Q: What are the two sequences?

A: The target is a CtsR family transcriptional regulator from a Bacillota bacterium: MASLADLIESYIKQQLRRSENQAIAISRAQLAELFSCVPSQINYVLTTRFTMERGYMIESRRGGGGYIRIVRVDKSDRPRMAEQLLLEIGDEISESQAEQFLASFRELGVLSDKQKRVIRALLQRETAQIGQGRARLRASLLRSLVILIMQCNNENEV

The starting design is a 64-residue minibinder: MNFTEREYRRIARKLGRLARRSFAEARRLGGEPAKVARLRYKFFHYLYLIFNGAYRRARRRRRR

Structure prediction before any mutation:
């Protein structure tokens, strides 16, 4: 017998397949109403069935009225997306550019608000301890983070 | 959050490996390169604690 979570997952996957850009915008409240369930059940499905490891990115906006955007990222597109992010960081990055990058990562649903705040604080504290090479160290740390997060689903894990 | 228990575990393990490599590098190097390696260690180690904590919380929720 298909669980409620299985039905919700199937519905979302069907909507993604019908989308021309492999992305949908949905409201948690609207999904909960459609399936006659509580919003926490929708959150459960999103966090367990639509993960980066399984090829999905969730974009959420602060104060966005409960809407989220689910994007299917093909396995063939992940290296290209990671490469583009690494190029955006570059060899050196300013503090303000790094903050803009983390805000984008949060908007894409890759990081939580708490994770973003901790990473920003660590970057500021640790890079402030050196005089020269601060922007280069900042970029190096952010690039390592991108590789770990975007390529963690790479089958190179031993 | 958008990471599963397994994803948190994998990310935490990679962060731990990076922290250990940076720690070893800091002990092997001298001067400014050693200072940079120690700062890298602190960054990866603190992130390891965060992601490993998230992994452990997700594991407990699943087992309840």
């Amino acid at each position: 017998m298909a669980s409620l979570a299985d039905l919700i997952e199937s519905y979302i996957k069907q909507q993604l397949r019908r989308s021309e850009n492999q992305a949908i915008a949905i409201s948690r409240a609207q999904l909960a109403e459609l399936f006659s369930c509580v919003p926490s059940q929708i959150n459960y499905v999103l966090t367990t069935r639509f993960t980066m490891e399984r090829g999905y990115m969730i974009e959420s906006r602060r104060g966005g009225g409960g809407y989220i955007r689910i994007v299917r990222v093909d396995k063939s597109d992940r290296p290209r997306m990671a490469e583009q992010l690494l190029l955006e960081i570059g060899d050196e990055i300013s503090e303000s550019q790094a903050e803009q990058f983390l805000a984008s990562f949060r908007e894409l649903g890759v990081l939580s608000d708490k994770q973003k705040r901790v990473i920003r604080a660590l970057l500021q504290r640790e890079t402030a301890q050196i005089g020269q090479g601060r922007a280069r160290l900042r970029a190096s740390l952010l690039r390592s983070l991108v590789i770990l997060i975007m390529q963690c689903n790479n089958e190179n894990e031993v | 959050m958008n990471f599963t228990e397994r994803e948190y575990r994998r990310i935490a393990r990679k962060l731990g490996r990076l922290a250990r490599r940076s720690f070893a590098e800091a002990r092997r190097l001298g001067g400014e390169p050693a200072k940079v390696a120690r700062l890298r260690y602190k960054f990866f180690h603190y992130l390891y604690l965060i992601f490993n904590g998230a992994y452990r919380r997700a594991r407990r929720r699943r087992r309840r």

Q: Where is the site?

A: It lies mainly on helices in the target's C-terminal part, where leucines and isoleucines mix with polar residues. The binder has two helices, and its starting placement is uncertain. Every structure here, and every gain, loss or tie, is a computed estimate and not a measurement. Each variant is compared with the baseline, the best design up to that point.

Q: What happens with F3W, R10F and F43V together?

A: The predicted effect is negative. The swaps sit in the binder's opening loop, first helix and second helix, respectively. Neither design docks reliably, so contacts cannot assign blame.

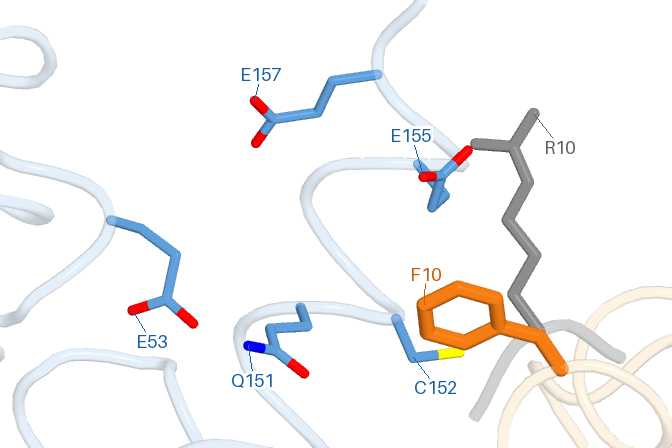
R10F is shown near target Gln151, Cys152 and Glu155, with the old side chain gray, the new one orange and target residues blue. These views use one predicted model apiece and draw its polar contacts as dashes; the text follows the consensus of the predictions, so the two can differ.

Q: And F3Y alone?

A: It is predicted to be tolerated, with no real gain. The loop's aromatic ring acquires a hydroxyl, but the binder's placement remains uncertain.

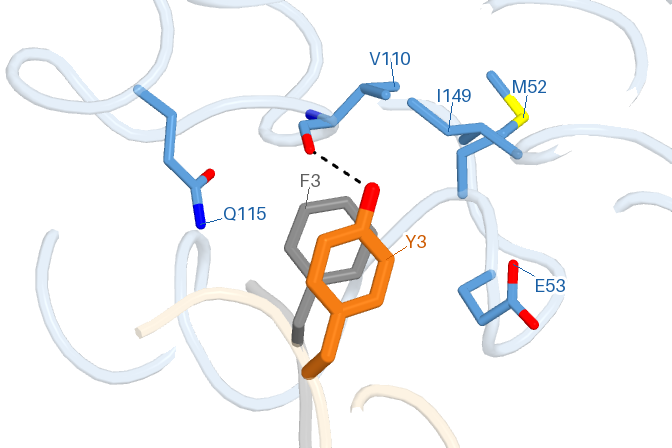
F3Y is shown with target Val110, Gln115 and Ile149.

Q: What about F43I?

A: This swap is computed to be unfavorable. A branched aliphatic side chain replaces the ring, and there is still no dependable pose to explain the loss.

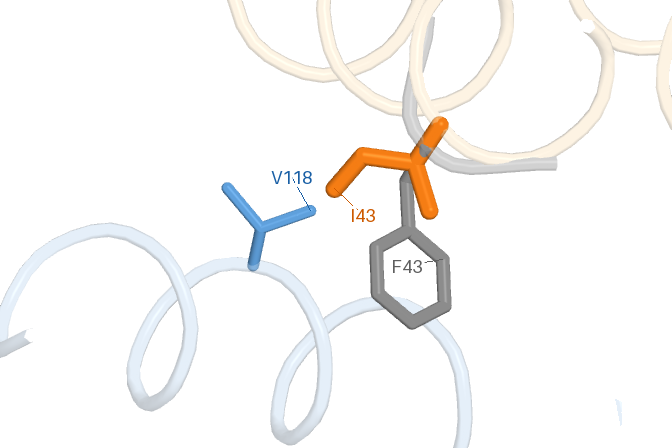
F43I is shown near target Val118, with the designs superimposed.

Q: How does N2Y fare?

A: The predicted effect is neutral. An aromatic ring in place of the loop's small amide leaves the docking unresolved.

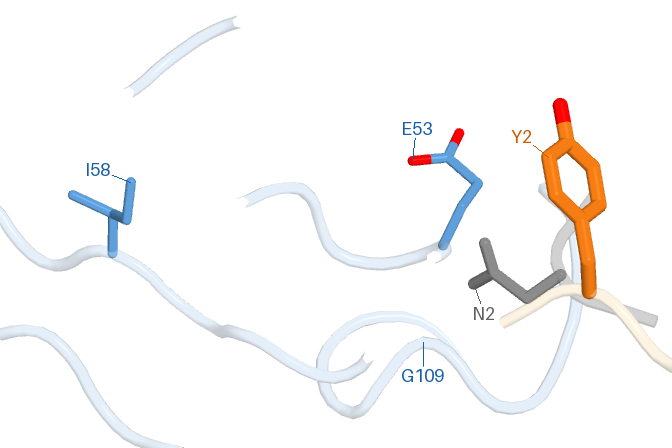
N2Y is shown with target Glu53, Ile58 and Gly109.

Q: What does F43Y do?

A: It is predicted to strengthen binding, and it becomes the baseline. The binder now has a credible pose, with Tyr43 lying against target Leu122, Leu123 and Leu141 and hydrogen bonding to the Leu141 backbone. Phenylalanine lacks only the hydroxyl, so that group probably anchors the ring by finding a polar partner among the leucines.

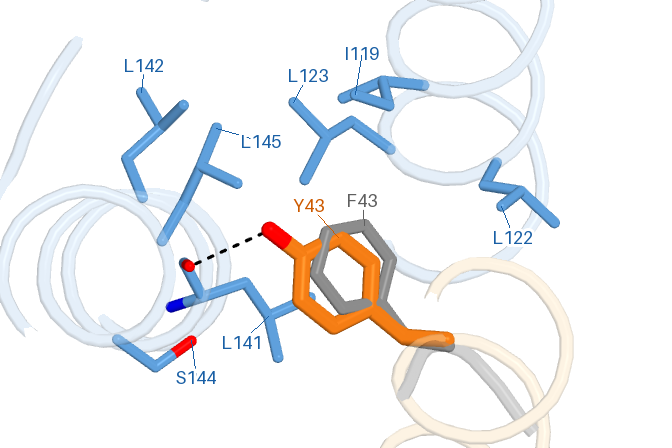
F43Y is shown among target Leu122, Leu123, Leu141 and Leu145.

Q: What about L15A, in the first helix?

A: The predicted effect is strongly positive, and the swap is kept. Binder Leu15 rests against target Leu148, whereas alanine only grazes it. In the second helix, however, Leu47 gains contact with target Leu145, and Phe51 with target Ile149. The smaller side chain may let the binder seat more closely, trading a local contact for broader hydrophobic packing.

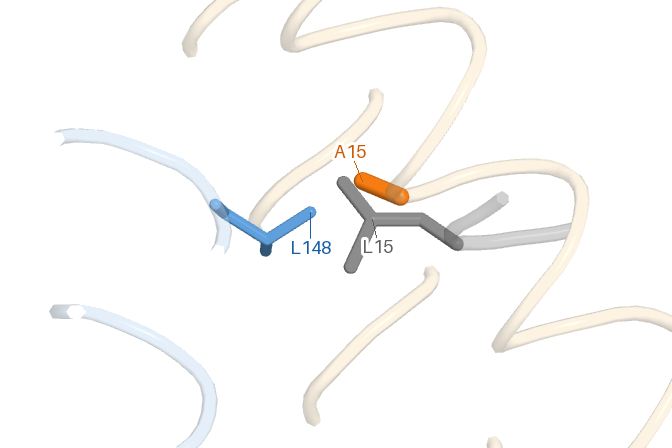
L15A is shown beside target Leu148.

Q: And M1I, I11M and L18V together?

A: They are predicted to be tolerated, and the baseline stays. The pose shifts and all three positions change target partners: residue 1 from Ser112 to Met52 and Val110, residue 11 from Leu148 and Cys152 to Ile149, and residue 18 from Leu148 to Val158. Binder Lys35 loses its hydrogen bond to the target's Gln129 backbone, while binder Glu32 gains one to that of Gly131. The exchanges seem to cancel out.

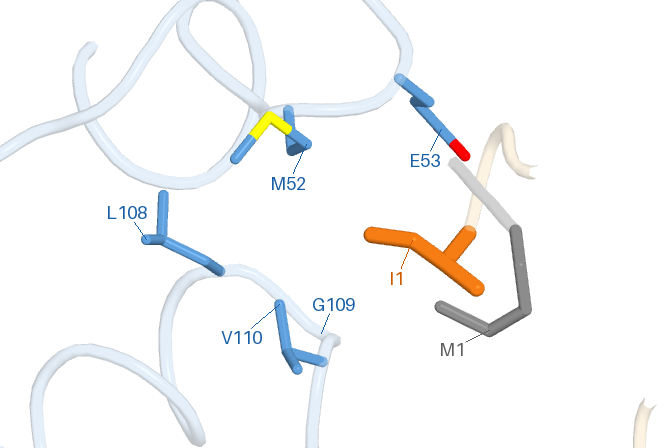
M1I is shown near target Met52 and Val110, with the designs superimposed.

Q: What comes of T4R, K42S and Y46Q?

A: Little changes in predicted binding, and none is kept. Binder Ser42 hydrogen bonds to target Glu126, which the lysine lies against, and Gln46 preserves the tyrosine's contact with target Leu122. Residue 4 only brushes the target in either form. Although the pose shifts, this edge of the site appears to accept smaller polar side chains.

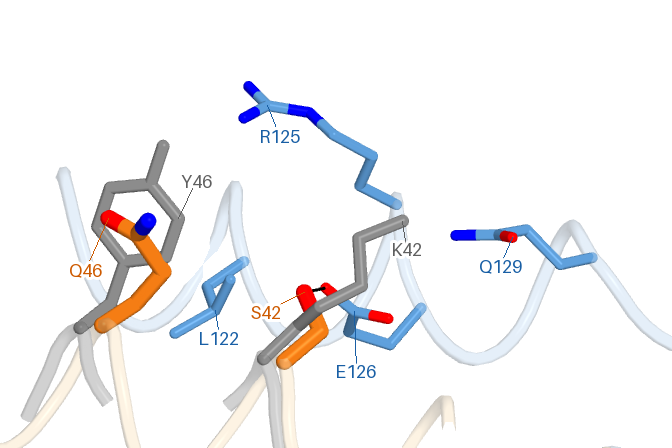
K42S and Y46Q are shown with target Leu122, Arg125, Glu126 and Gln129.

Q: What about M1N, Y43I and F44Q?

A: The combination is predicted to be severely damaging, and the binder no longer docks reliably. In the baseline, Met1 touches target Ser112, Phe44 meets target Ser144, and Tyr43 supplies packing and its backbone hydrogen bond. Losing the tyrosine is a plausible cause, since isoleucine has neither ring nor hydroxyl, but the other swaps may contribute.

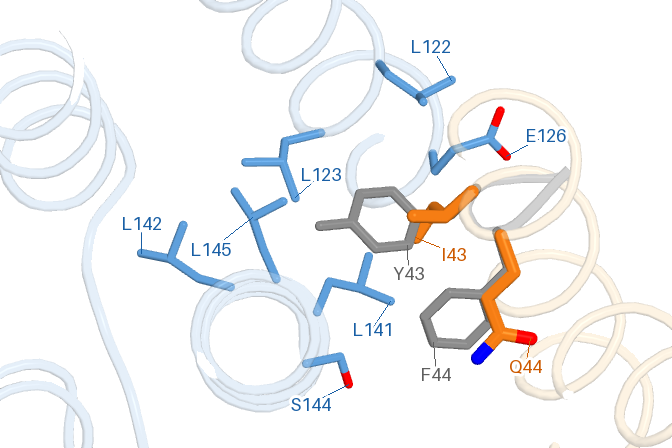
Y43I and F44Q are shown near target Leu123, Leu141 and Ser144, with the designs superimposed.

Q: How does R10N fare alone?

A: Its computed effect is neutral, so it is not adopted. Binder Arg10 lies against target Asn153, while the shorter asparagine hydrogen bonds to the backbone of neighboring Cys152. One contact apparently makes up for the other.

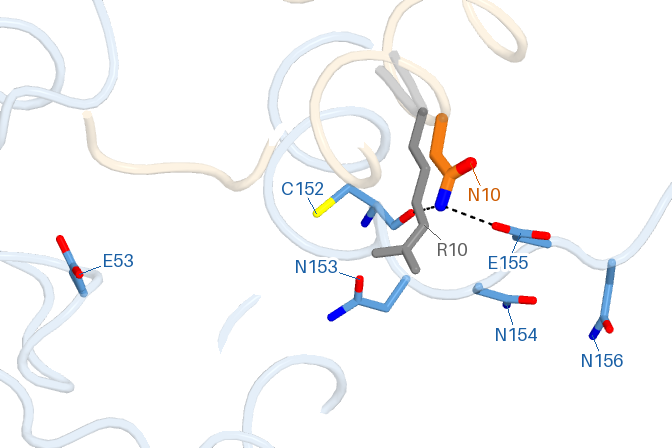
R10N is shown with target Cys152, Asn153 and Glu155.

Q: And N2Y, R10H and V36W?

A: This variant is predicted to be tolerated, without displacing the baseline. Binder Tyr2 keeps the asparagine's contact with target Gly109 and Val110 but loses its backbone hydrogen bond, and His10 has no lasting partner. Trp36 reaches target Ile130, Arg136 and Leu137, where valine only skims the two aliphatic residues. The extra hydrophobic contact may simply offset the losses.

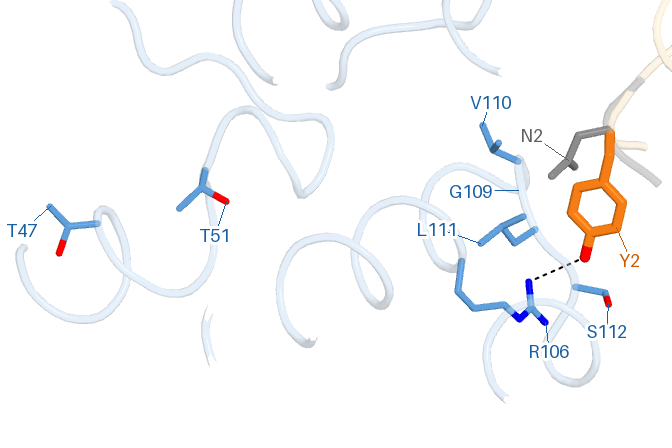
N2Y is shown with target Gly109, Val110 and Leu111.

Q: What happens when R10N comes with P33E and R63L?

A: The set is computed to be favorable, and all three swaps enter the baseline. Binder Asn10 trades the arginine's contact with target Asn153 for packing and a backbone hydrogen bond at Cys152. Positions 33 and 63, in the second helix, have no persistent target contact before or after. Since R10N alone is neutral, the gain seems to need at least one of the others. Removing a proline might steady the helix, but the contacts do not explain the result.

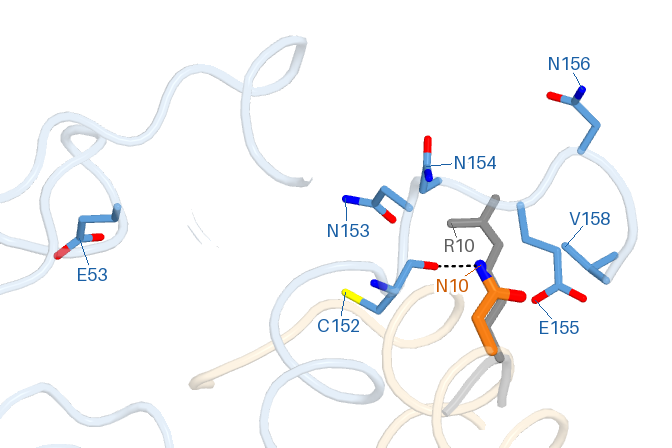
R10N is shown with target Cys152, Asn153 and Asn154.

Q: What about R13Q, Y43S and Y46S?

A: They are predicted to weaken binding sharply, and the binder takes a different pose. Ser43 merely brushes target Ser140 and Ser144, without the tyrosine's leucine contacts or its bond to Leu141. Binder residue 46 leaves target Leu122, and residue 13 loses a faint contact with target Val158. Serine has a hydroxyl but is probably too short to stand in for tyrosine, though no single swap is isolated here.

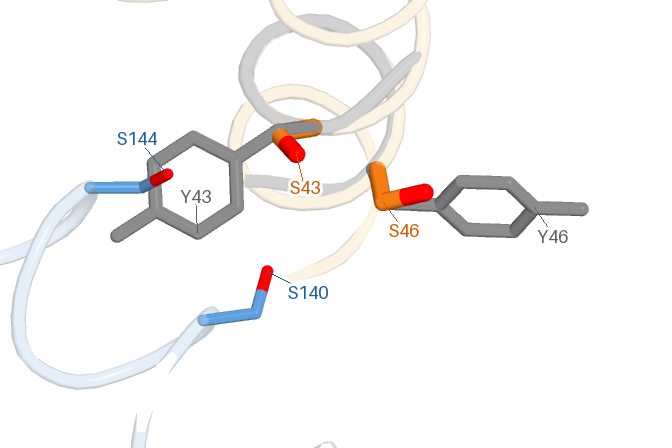
Y43S and Y46S are shown near target Ser140 and Ser144, with the designs superimposed.

Q: What does I11V do?

A: Its predicted effect is negative. Valine touches target Leu148 and Cys152 just as isoleucine does, so a change of partners is not the explanation. With one carbon fewer, it may fill that hydrophobic space less snugly.

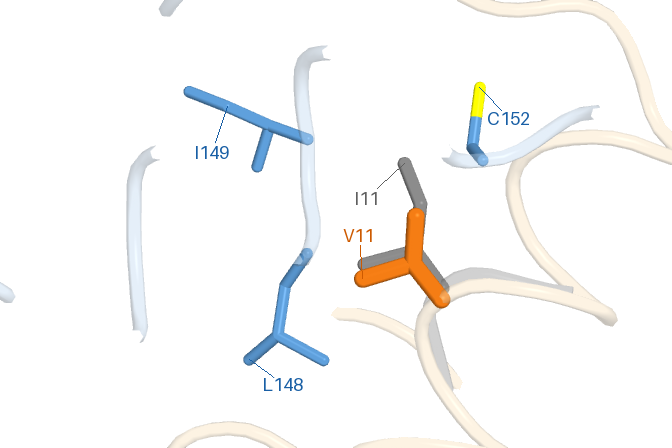
I11V is shown with target Leu148, Ile149 and Cys152.

Q: And R64Q?

A: It is predicted to be tolerated and is not kept. The binder's terminal residue stays clear of lasting target contact either way, which fits its charge mattering little.

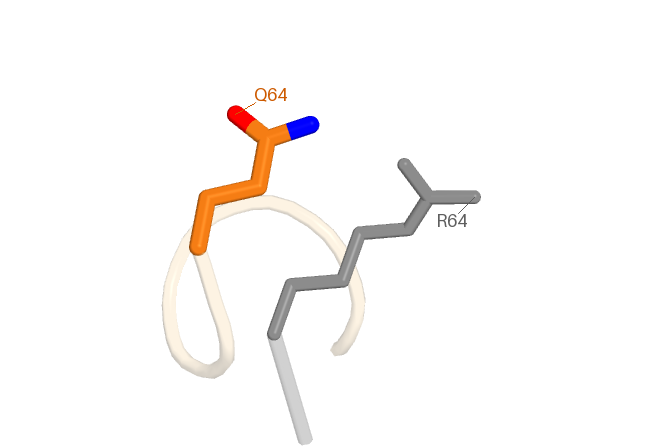
R64Q is shown with no target residue close enough to draw.

Q: How do N2E, S22N and R64Q fare?

A: Predicted binding is essentially unchanged, and the baseline stands. Binder Asn2 hydrogen bonds to the target's Gly109 backbone and lies against Gly109 and Val110, whereas glutamate only grazes Gly109 and Arg78. Positions 22 and 64 remain without steady partners. New hydrogen bonds may compensate, linking binder Met1, Asn10 and Lys14 to target Leu108, Glu155 and Asn154, respectively.

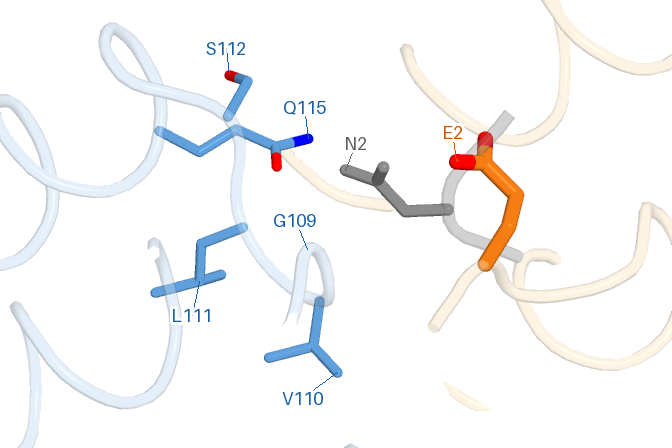
N2E is shown with target Gly109, Val110 and Ser112.

Q: Which design is best overall?

A: The one carrying F43Y, L15A, R10N, P33E and R63L, which has a confidently modelled interface and is predicted to bind far better than the start: MNFTEREYRNIARKAGRLARRSFAEARRLGGEEAKVARLRYKYFHYLYLIFNGAYRRARRRRLR

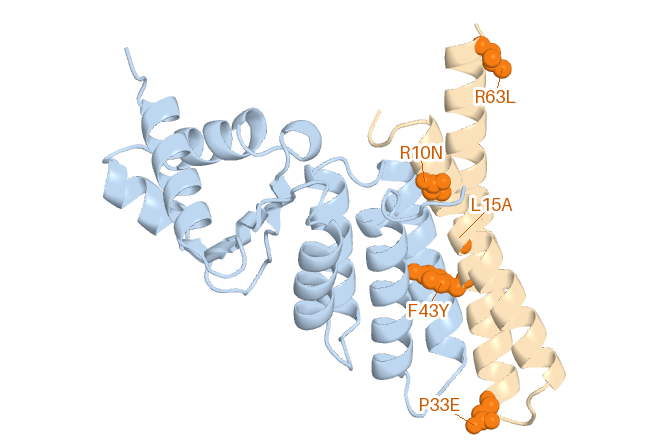
The final complex shows the target in pale blue, the binder in pale orange and the changed side chains as orange spheres.

Q: What does this target want from a binder?

A: The predictions favor hydrophobic packing against its helices, anchored by a tyrosine at binder position 43 that meets target Leu123 and Leu141 and bonds to the Leu141 backbone. Further along that binder helix, nonpolar Leu47 covers target Ile119 and Leu145, and Ile50 meets target Gln115 and Val118. In the first helix, the predictions prefer small alanine to leucine at 15, but the fuller isoleucine to valine at 11, both near target Leu148. Binder Phe3 adds packing against target Val110, Ile149 and Cys152.

Polar side chains line the modelled rim. Binder Glu7 and Lys14 form salt bridges with target Arg78 and Glu155, respectively, while binder Asn2, Asn10 and Lys35 bond to the target backbone and Arg40 to target Ser140. Rim positions 2, 10, 42 and 46 accept some variation. The changes to avoid, by these predictions, are replacing Tyr43, restoring bulk at 15 and trimming Ile11.